Interviewer: What is the target?

Designer: Bacterial uL18, a protein of the large ribosomal subunit.

Interviewer: And the site?

Designer: Mostly loops, with some helix and strand, mixing acidic, basic and hydrophobic side chains.

Interviewer: The target sequence is: MSKSSDKKIRFERRRNRSRRQNRFHAERYRLVISRSLKNISAQIIDDLQGSTLVSASTLDKNLQNKLKKAASKINQSKLVGEALAAKAKVKDIEKVVFDRNGLPYHGRVKALADGARAGGLVF

The starting binder, a nanobody, is: QVQLQESGGGLEQAGDSLRLSCAASGLTDTTSRAGWFRQAPGKEREFVAYIGGDSGRTYYTNSVKGRFTISRDNAKNTVYLQMNSLKPEDTAVYYCARRPPGGRRDSESEYNYWGQGTQVTVSS

Predicted complex (target, then binder):
């Protein structure tokens, strides 16, 4: 098995464990992060109803002016976190469980979490 | 200090309508969010409806969507549940409850203040 295949399998196992630990919380919705080379996004999910309640992304048209002014992908990730929190507030969502989706908690992921907290989410 | 009193319960026939009221006293800035729950004989208390704070957004359990409407009158500190197209399965004690901002809208543990309940009985 190649090194690339081993790395993919280990990442999928981490993602599966993260979902198992954070899904179906009795009292909180789940904030889950997705990251690619160029983009980062987050959703707040109701696992019991199987629906996404709010989402925010570096691809959101409404964020493009702010994202263009951001000095870095770290700052862009913080802006996405803040946008997510603003949308959550409109729906009276404050407390969530944070699902790293198998990603390490630093860099862009941490910045998004910091932005979400600055915008009022509690996790 | 926060006190809630449900009223408007009673005996109705299937297909009829009924409006429940929940008057509140002692509210704070963080207690404008409200919900209705119900408990049928021999069952656990279940979520029925939610109304948000400033947004006023509503959320319903699936079995009452399209038939029940939660609303409020801020001047009277009163929350209502309009119950249309009643079914025998709606027979229960109905409780109003108030809560701060938080997690899931349908989680009973997120509600800090509860009324004593009002009986609704729907005959076939």
């Amino acid at each position: 098995m190649s090194k690339s295949s081993d790395k993919k399998i280990r990442f999928e196992r981490r993602r599966n464990r993260s979902r198992r630990q954070n899904r179906f919380h009795a009292e909180r919705y789940r904030l889950v992060i997705s990251r690619s080379l160029k983009n980062i996004s987050a959703q707040i999910i109701d696992d019991l109803q199987g629906s996404t309640l709010v989402s925010a992304s570096t691809l959101d048209k409404n964020l493009q002016n702010k994202l263009k002014k951001a000095a870095s992908k770290i700052n862009q990730s913080k802006l996405v976190g803040e946008a997510l929190a603003a949308k959550a507030k409109v729906k009276d969502i404050e407390k969530v469980v944070f699902d790293r989706n198998g990603l390490p908690y630093h860099g862009r992921v941490k910045a998004l979490a910091d932005g979400a907290r600055a915008g009022g989410l509690v996790f | 200090q926060v006190q809630l009193q449900e009223s408007g319960g009673g005996l109705e026939q299937a297909g009829d309508s009924l409006r429940l009221s929940c008057a509140a006293s002692g509210l704070t800035d963080t207690t404008s969010r409200a919900g209705w729950f119900r408990q049928a004989p021999g069952k656990e208390r279940e979520f029925v409806a939610y109304i948000g704070g400033d947004s006023g957004r509503t959320y319903y359990t699936n079995s009452v969507k399209g038939r029940f409407t939660i609303s409020r009158d801020n001047a009277k500190n009163t929350v209502y549940l309009q119950m249309n197209s009643l079914k025998p399965e709606d027979t229960a004690v109905y409780y109003c409850a108030r809560r701060p901002p938080g997690g899931r809208r349908d989680s009973e543990s997120e509600y800090n203040y509860w009324g004593q309940g009002t009986q609704v009985t729907v005959s076939s």

How do they meet?

Designer: Numbering runs sequentially along each chain, not by an antibody scheme. The binder's Arg33, Tyr50 and Gly53 converge on the target's Asp92, while its CDR3 loop reaches target Glu27 to Tyr29, Asp46, Leu48, Glu94 and Lys95. Every structure and outcome here is a computed estimate, and none is measured.

Interviewer: Is the binder's Arg57Asn mutant predicted to strengthen or weaken binding?

Designer: Predicted to strengthen it. In CDR2, Arg57 lies against target Val90 and Lys91, putting positive charges close together. Asparagine only grazes them, so the gain probably comes from relieving repulsion. This becomes the running best.

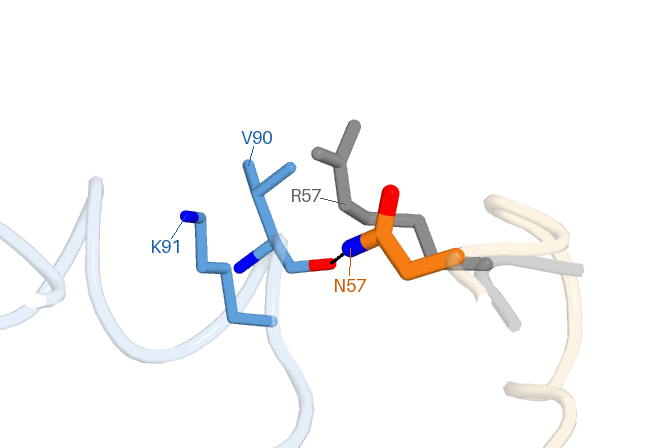
Arg57Asn beside Val90 and Lys91, with the old side chain gray, the new one orange and target residues blue. Here and below, any dashes link polar atoms that lie close in one sampled model; the text follows the consensus of the predictions, so the two can differ.

Interviewer: Describe the change in predicted affinity from Pro101Lys with Glu110Lys.

Designer: It falls sharply, and no reliable pose emerges. In CDR3, Pro101 brushes target Asp92 and Glu94, and Glu110 forms a salt bridge with target Lys95, despite sitting near Glu27. Reversing that charge or losing proline's stiffness could be responsible. Neither substitution is kept.

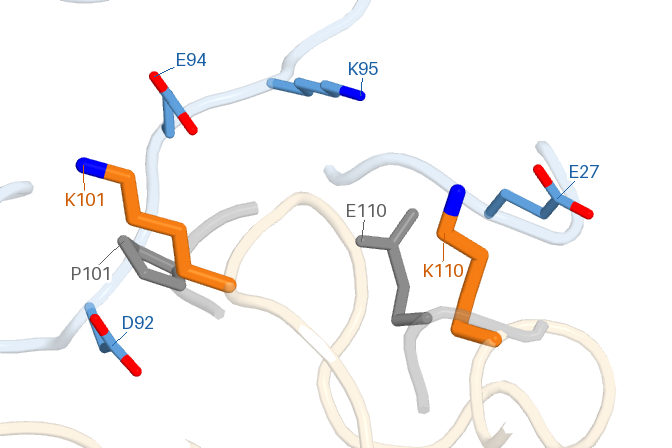
Pro101Lys and Glu110Lys with target Glu27, Asp92, Glu94 and Lys95.

Interviewer: Does Arg104Asn favour binding or disfavour it?

Designer: It strongly disfavours it in the model, leaving the pose uncertain. Arg104, in CDR3, pairs backbones with target Glu27, lies along Glu27, Arg28, Tyr29 and Leu48, and forms a salt bridge with Asp46. Asparagine presumably lacks the necessary reach and charge, so arginine stays.

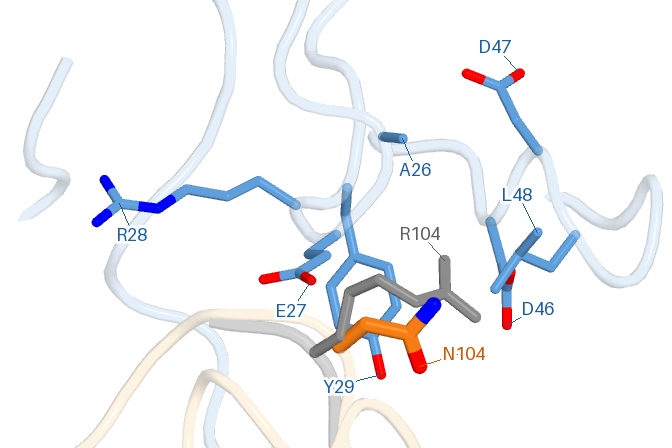
Arg104Asn with target Glu27, Arg28, Tyr29, Asp46 and Leu48.

Interviewer: Would Pro101Phe with Arg105Gly tighten or loosen the grip?

Designer: Loosen it greatly, by prediction, so both are dropped. Phenylalanine settles against target Lys95, but glycine gives up Arg105's hydrogen bonds to Tyr29. Binder Arg33 and Gly102 gain bonds to Glu94, and Gly103 to Asp92, while Arg104 loses its backbone pairing with Glu27 and Tyr59 leaves Gln49. The loop seems to shift, and the new contacts apparently fail to compensate.

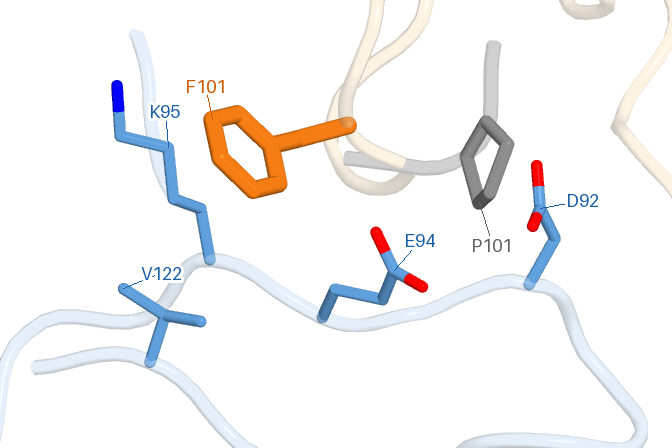
Pro101Phe with target Asp92, Glu94 and Lys95.

Interviewer: With Ser55Asn and Gly102Ala, would you call the result a stronger or weaker binder?

Designer: Weaker, as modelled. Asparagine in CDR2 preserves serine's hydrogen bond to the target's Val90 backbone. Alanine in CDR3 keeps the backbone pairing with target Glu94 and Lys95 but loses that with Asp92. This hints at alanine, without isolating it. The running best stands.

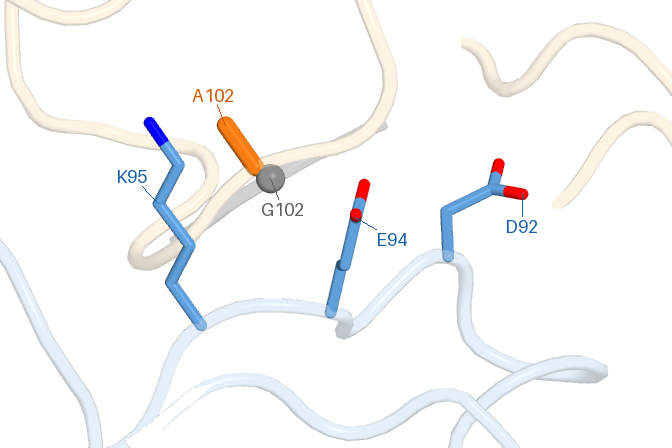
Gly102Ala with target Asp92, Glu94 and Lys95.

Interviewer: Is Tyr50Trp with Gly103Pro predicted to strengthen or weaken binding?

Designer: Predicted to weaken it severely, with no dependable pose. Tryptophan lacks the hydroxyl that Tyr50, in CDR2, offers target Asp92. Gly103 only skims target Glu27, Tyr29 and Lys95, but proline would constrain the CDR3 backbone. Either could matter, and both are discarded.

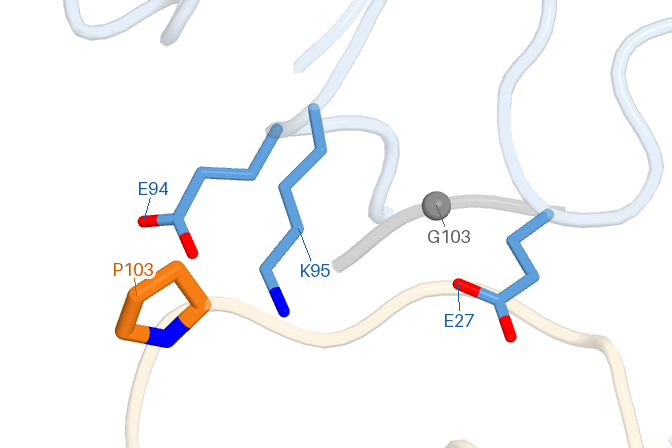
Gly103Pro, overlaid on the earlier design's pose, with target Glu27, Glu94 and Lys95.

Interviewer: What does Gly103Asp do to predicted affinity?

Designer: It drops steeply, and the binder cannot be placed with confidence. Glycine's light contacts don't explain that. Perhaps the loop needs its flexibility, or aspartate is unwelcome near target Glu27. Glycine stays.

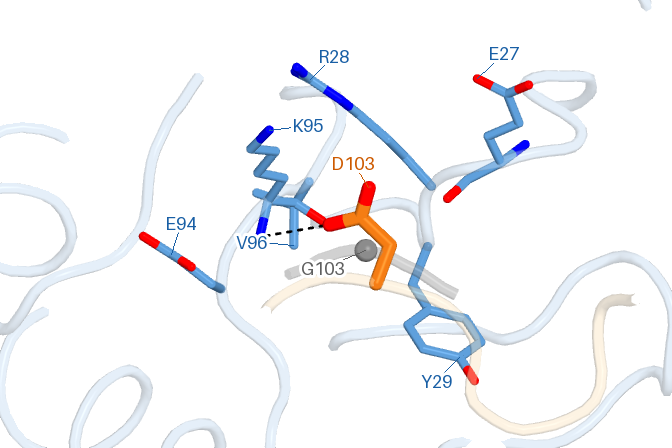
Gly103Asp with target Glu27, Tyr29, Glu94 and Lys95.

Interviewer: Does Gly103Pro with Ser109Phe favour binding or disfavour it?

Designer: The prediction heavily disfavours it, again without a trustworthy pose. Besides restricting the backbone at 103, this mutant removes the CDR3 serine's hydrogen bond to target Glu27, which phenylalanine cannot supply. The effects can't be separated, and neither substitution carries forward.

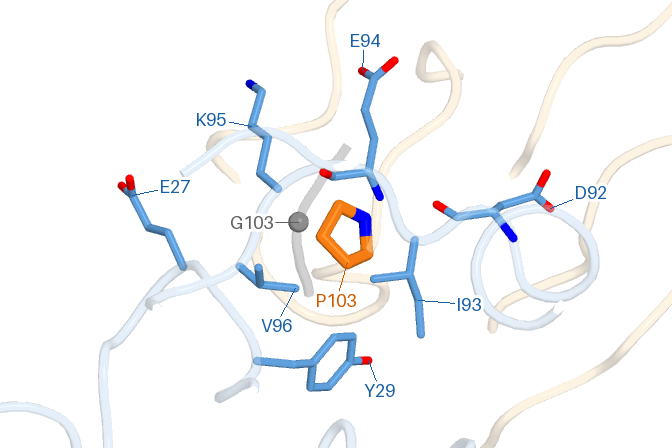
Gly103Pro, overlaid on the earlier design's pose, with target Glu27, Tyr29, Glu94 and Lys95.

Interviewer: Would Ser55Ile with Arg105His tighten or loosen the grip?

Designer: It is expected to tighten it. Isoleucine trades a hydrogen bond to the target's Val90 backbone for packing against that hydrophobic residue. Histidine retains arginine's hydrogen bonds to target Tyr29, nestles against Tyr29 and Ile93, and bonds to the Lys91 backbone, as binder Asn57 now does too. Closer packing plausibly helps, though neither substitution earns sole credit. Both join the running best.

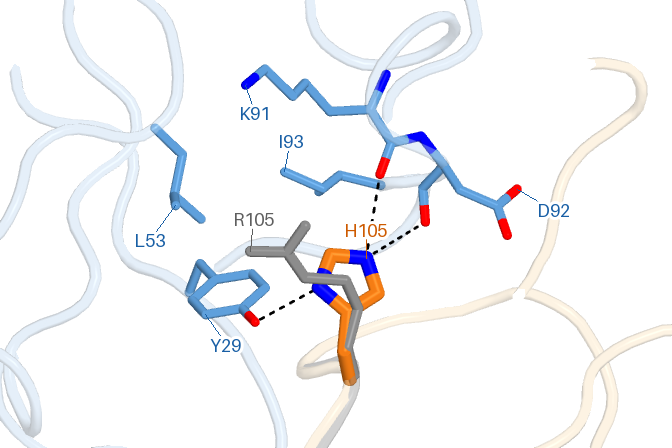
Arg105His with target Tyr29, Leu53, Lys91, Asp92 and Ile93.

Interviewer: Would Gly102Asn make a stronger or weaker binder?

Designer: A much weaker one, by prediction, so it is rejected. The backbone pairing with target Glu94 and Lys95 survives, and asparagine even adds a hydrogen bond to Lys95. The contacts don't explain the loss. A side chain here may strain the loop.

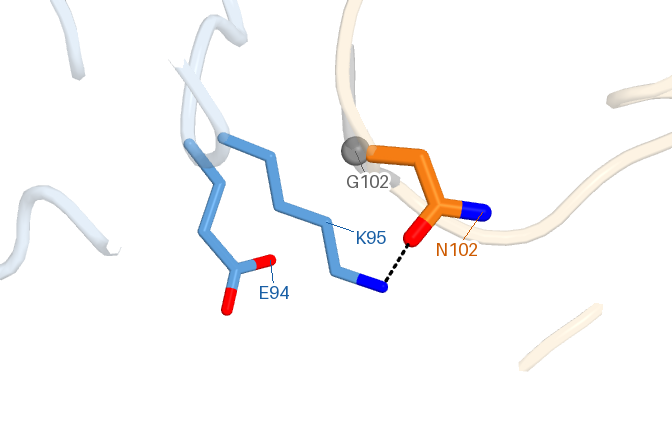
Gly102Asn with target Glu94 and Lys95.

Interviewer: Is Arg104Tyr predicted to strengthen or weaken binding?

Designer: Predicted to weaken it greatly, with no convincing pose. Tyrosine offers plenty of packing surface but, like asparagine, cannot form a salt bridge with target Asp46. That suggests a long, positive side chain matters, and arginine remains.

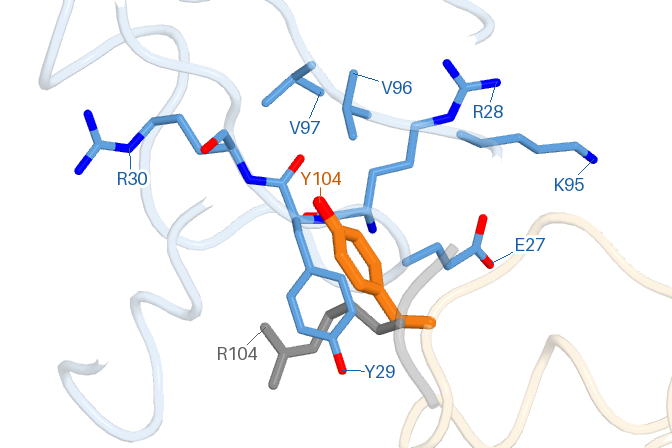
Arg104Tyr, overlaid on the earlier design's pose, with target Glu27, Arg28, Tyr29 and Lys95.

Interviewer: How does predicted affinity respond to Tyr50Leu?

Designer: It plunges, and the pose becomes unreliable. Leucine cannot hydrogen-bond to target Asp92. Tryptophan lacks the hydroxyl too, so tyrosine's placement of that group seems important. Tyr50 is retained.

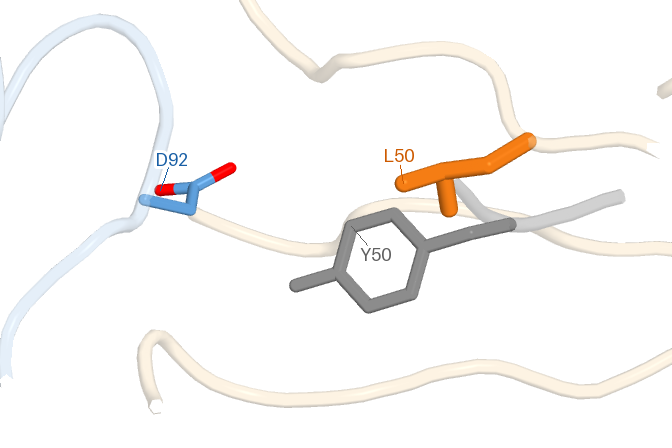
Tyr50Leu with target Asp92.

Interviewer: Does Asn57Ala favour binding or disfavour it?

Designer: Favours it, in the model. Alanine still rests against target Lys91, though asparagine's hydrogen bond to that backbone goes. Binder Tyr50 gains packing on Asp92 while Arg33 loses it. From arginine through asparagine to alanine, this position appears to prefer something small and uncharged. Alanine enters the running best.

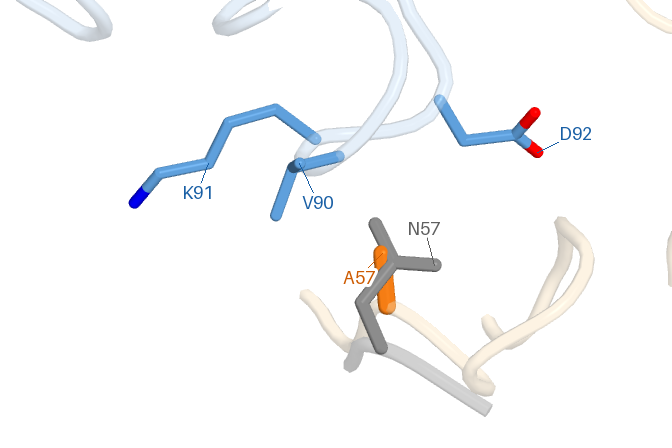
Asn57Ala with target Val90, Lys91 and Asp92.

Interviewer: Would Gly53Arg with Gly102Arg tighten or loosen the grip?

Designer: Loosen it considerably, the prediction says. In CDR2, position 53 loses its backbone hydrogen bond to target Asp92 and hardly reaches it, although binder Arg33 regains packing there. Arg102 keeps the backbone pairing but brings positive charge near target Lys95. Either change could hurt, so both glycines stay.

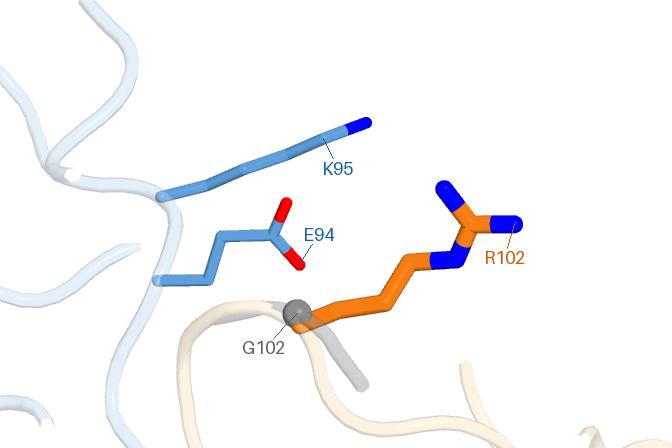
Gly102Arg with target Glu94 and Lys95.

Interviewer: Would you call the Thr30Ser mutant a stronger or weaker binder?

Designer: Neither; predicted binding is comparable. This CDR1 position makes no lasting target contact with either side chain, which probably explains it. The running best is unchanged.

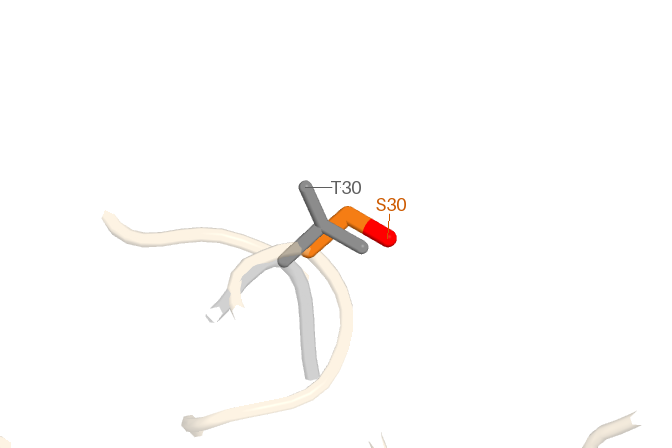
Thr30Ser, with no target residue near enough to be drawn.

Interviewer: Which design is best overall?

Designer: The one carrying Ser55Ile, Arg57Ala and Arg105His. It is predicted to bind far better than the start, with a confidently modelled interface.

Its sequence is: QVQLQESGGGLEQAGDSLRLSCAASGLTDTTSRAGWFRQAPGKEREFVAYIGGDIGATYYTNSVKGRFTISRDNAKNTVYLQMNSLKPEDTAVYYCARRPPGGRHDSESEYNYWGQGTQVTVSS

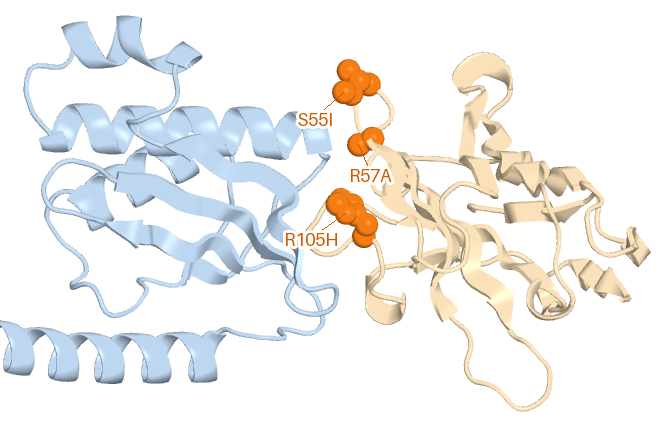
The final complex, with the target pale blue, the binder pale orange and side chains differing from the start as orange spheres.

Interviewer: What does this target want from a binder?

Designer: The predictions favour surrounding target Asp92 with the binder's positive Arg33, Tyr50's hydroxyl and Gly53's backbone. They favour a long, positive arginine at 104 reaching target Asp46, glycines at 102 and 103, and a small, neutral residue at 57 beside target Lys91. Hydrophobic isoleucine at 55 and histidine at 105, packing and hydrogen-bonding by target Tyr29, are favoured as a pair.

They argue against replacing Tyr50 or Arg104, adding side chains to those CDR3 glycines and, more tentatively, placing positive charge near target Lys91 or Lys95. An extra hydrogen bond alone is no guarantee of better predicted binding.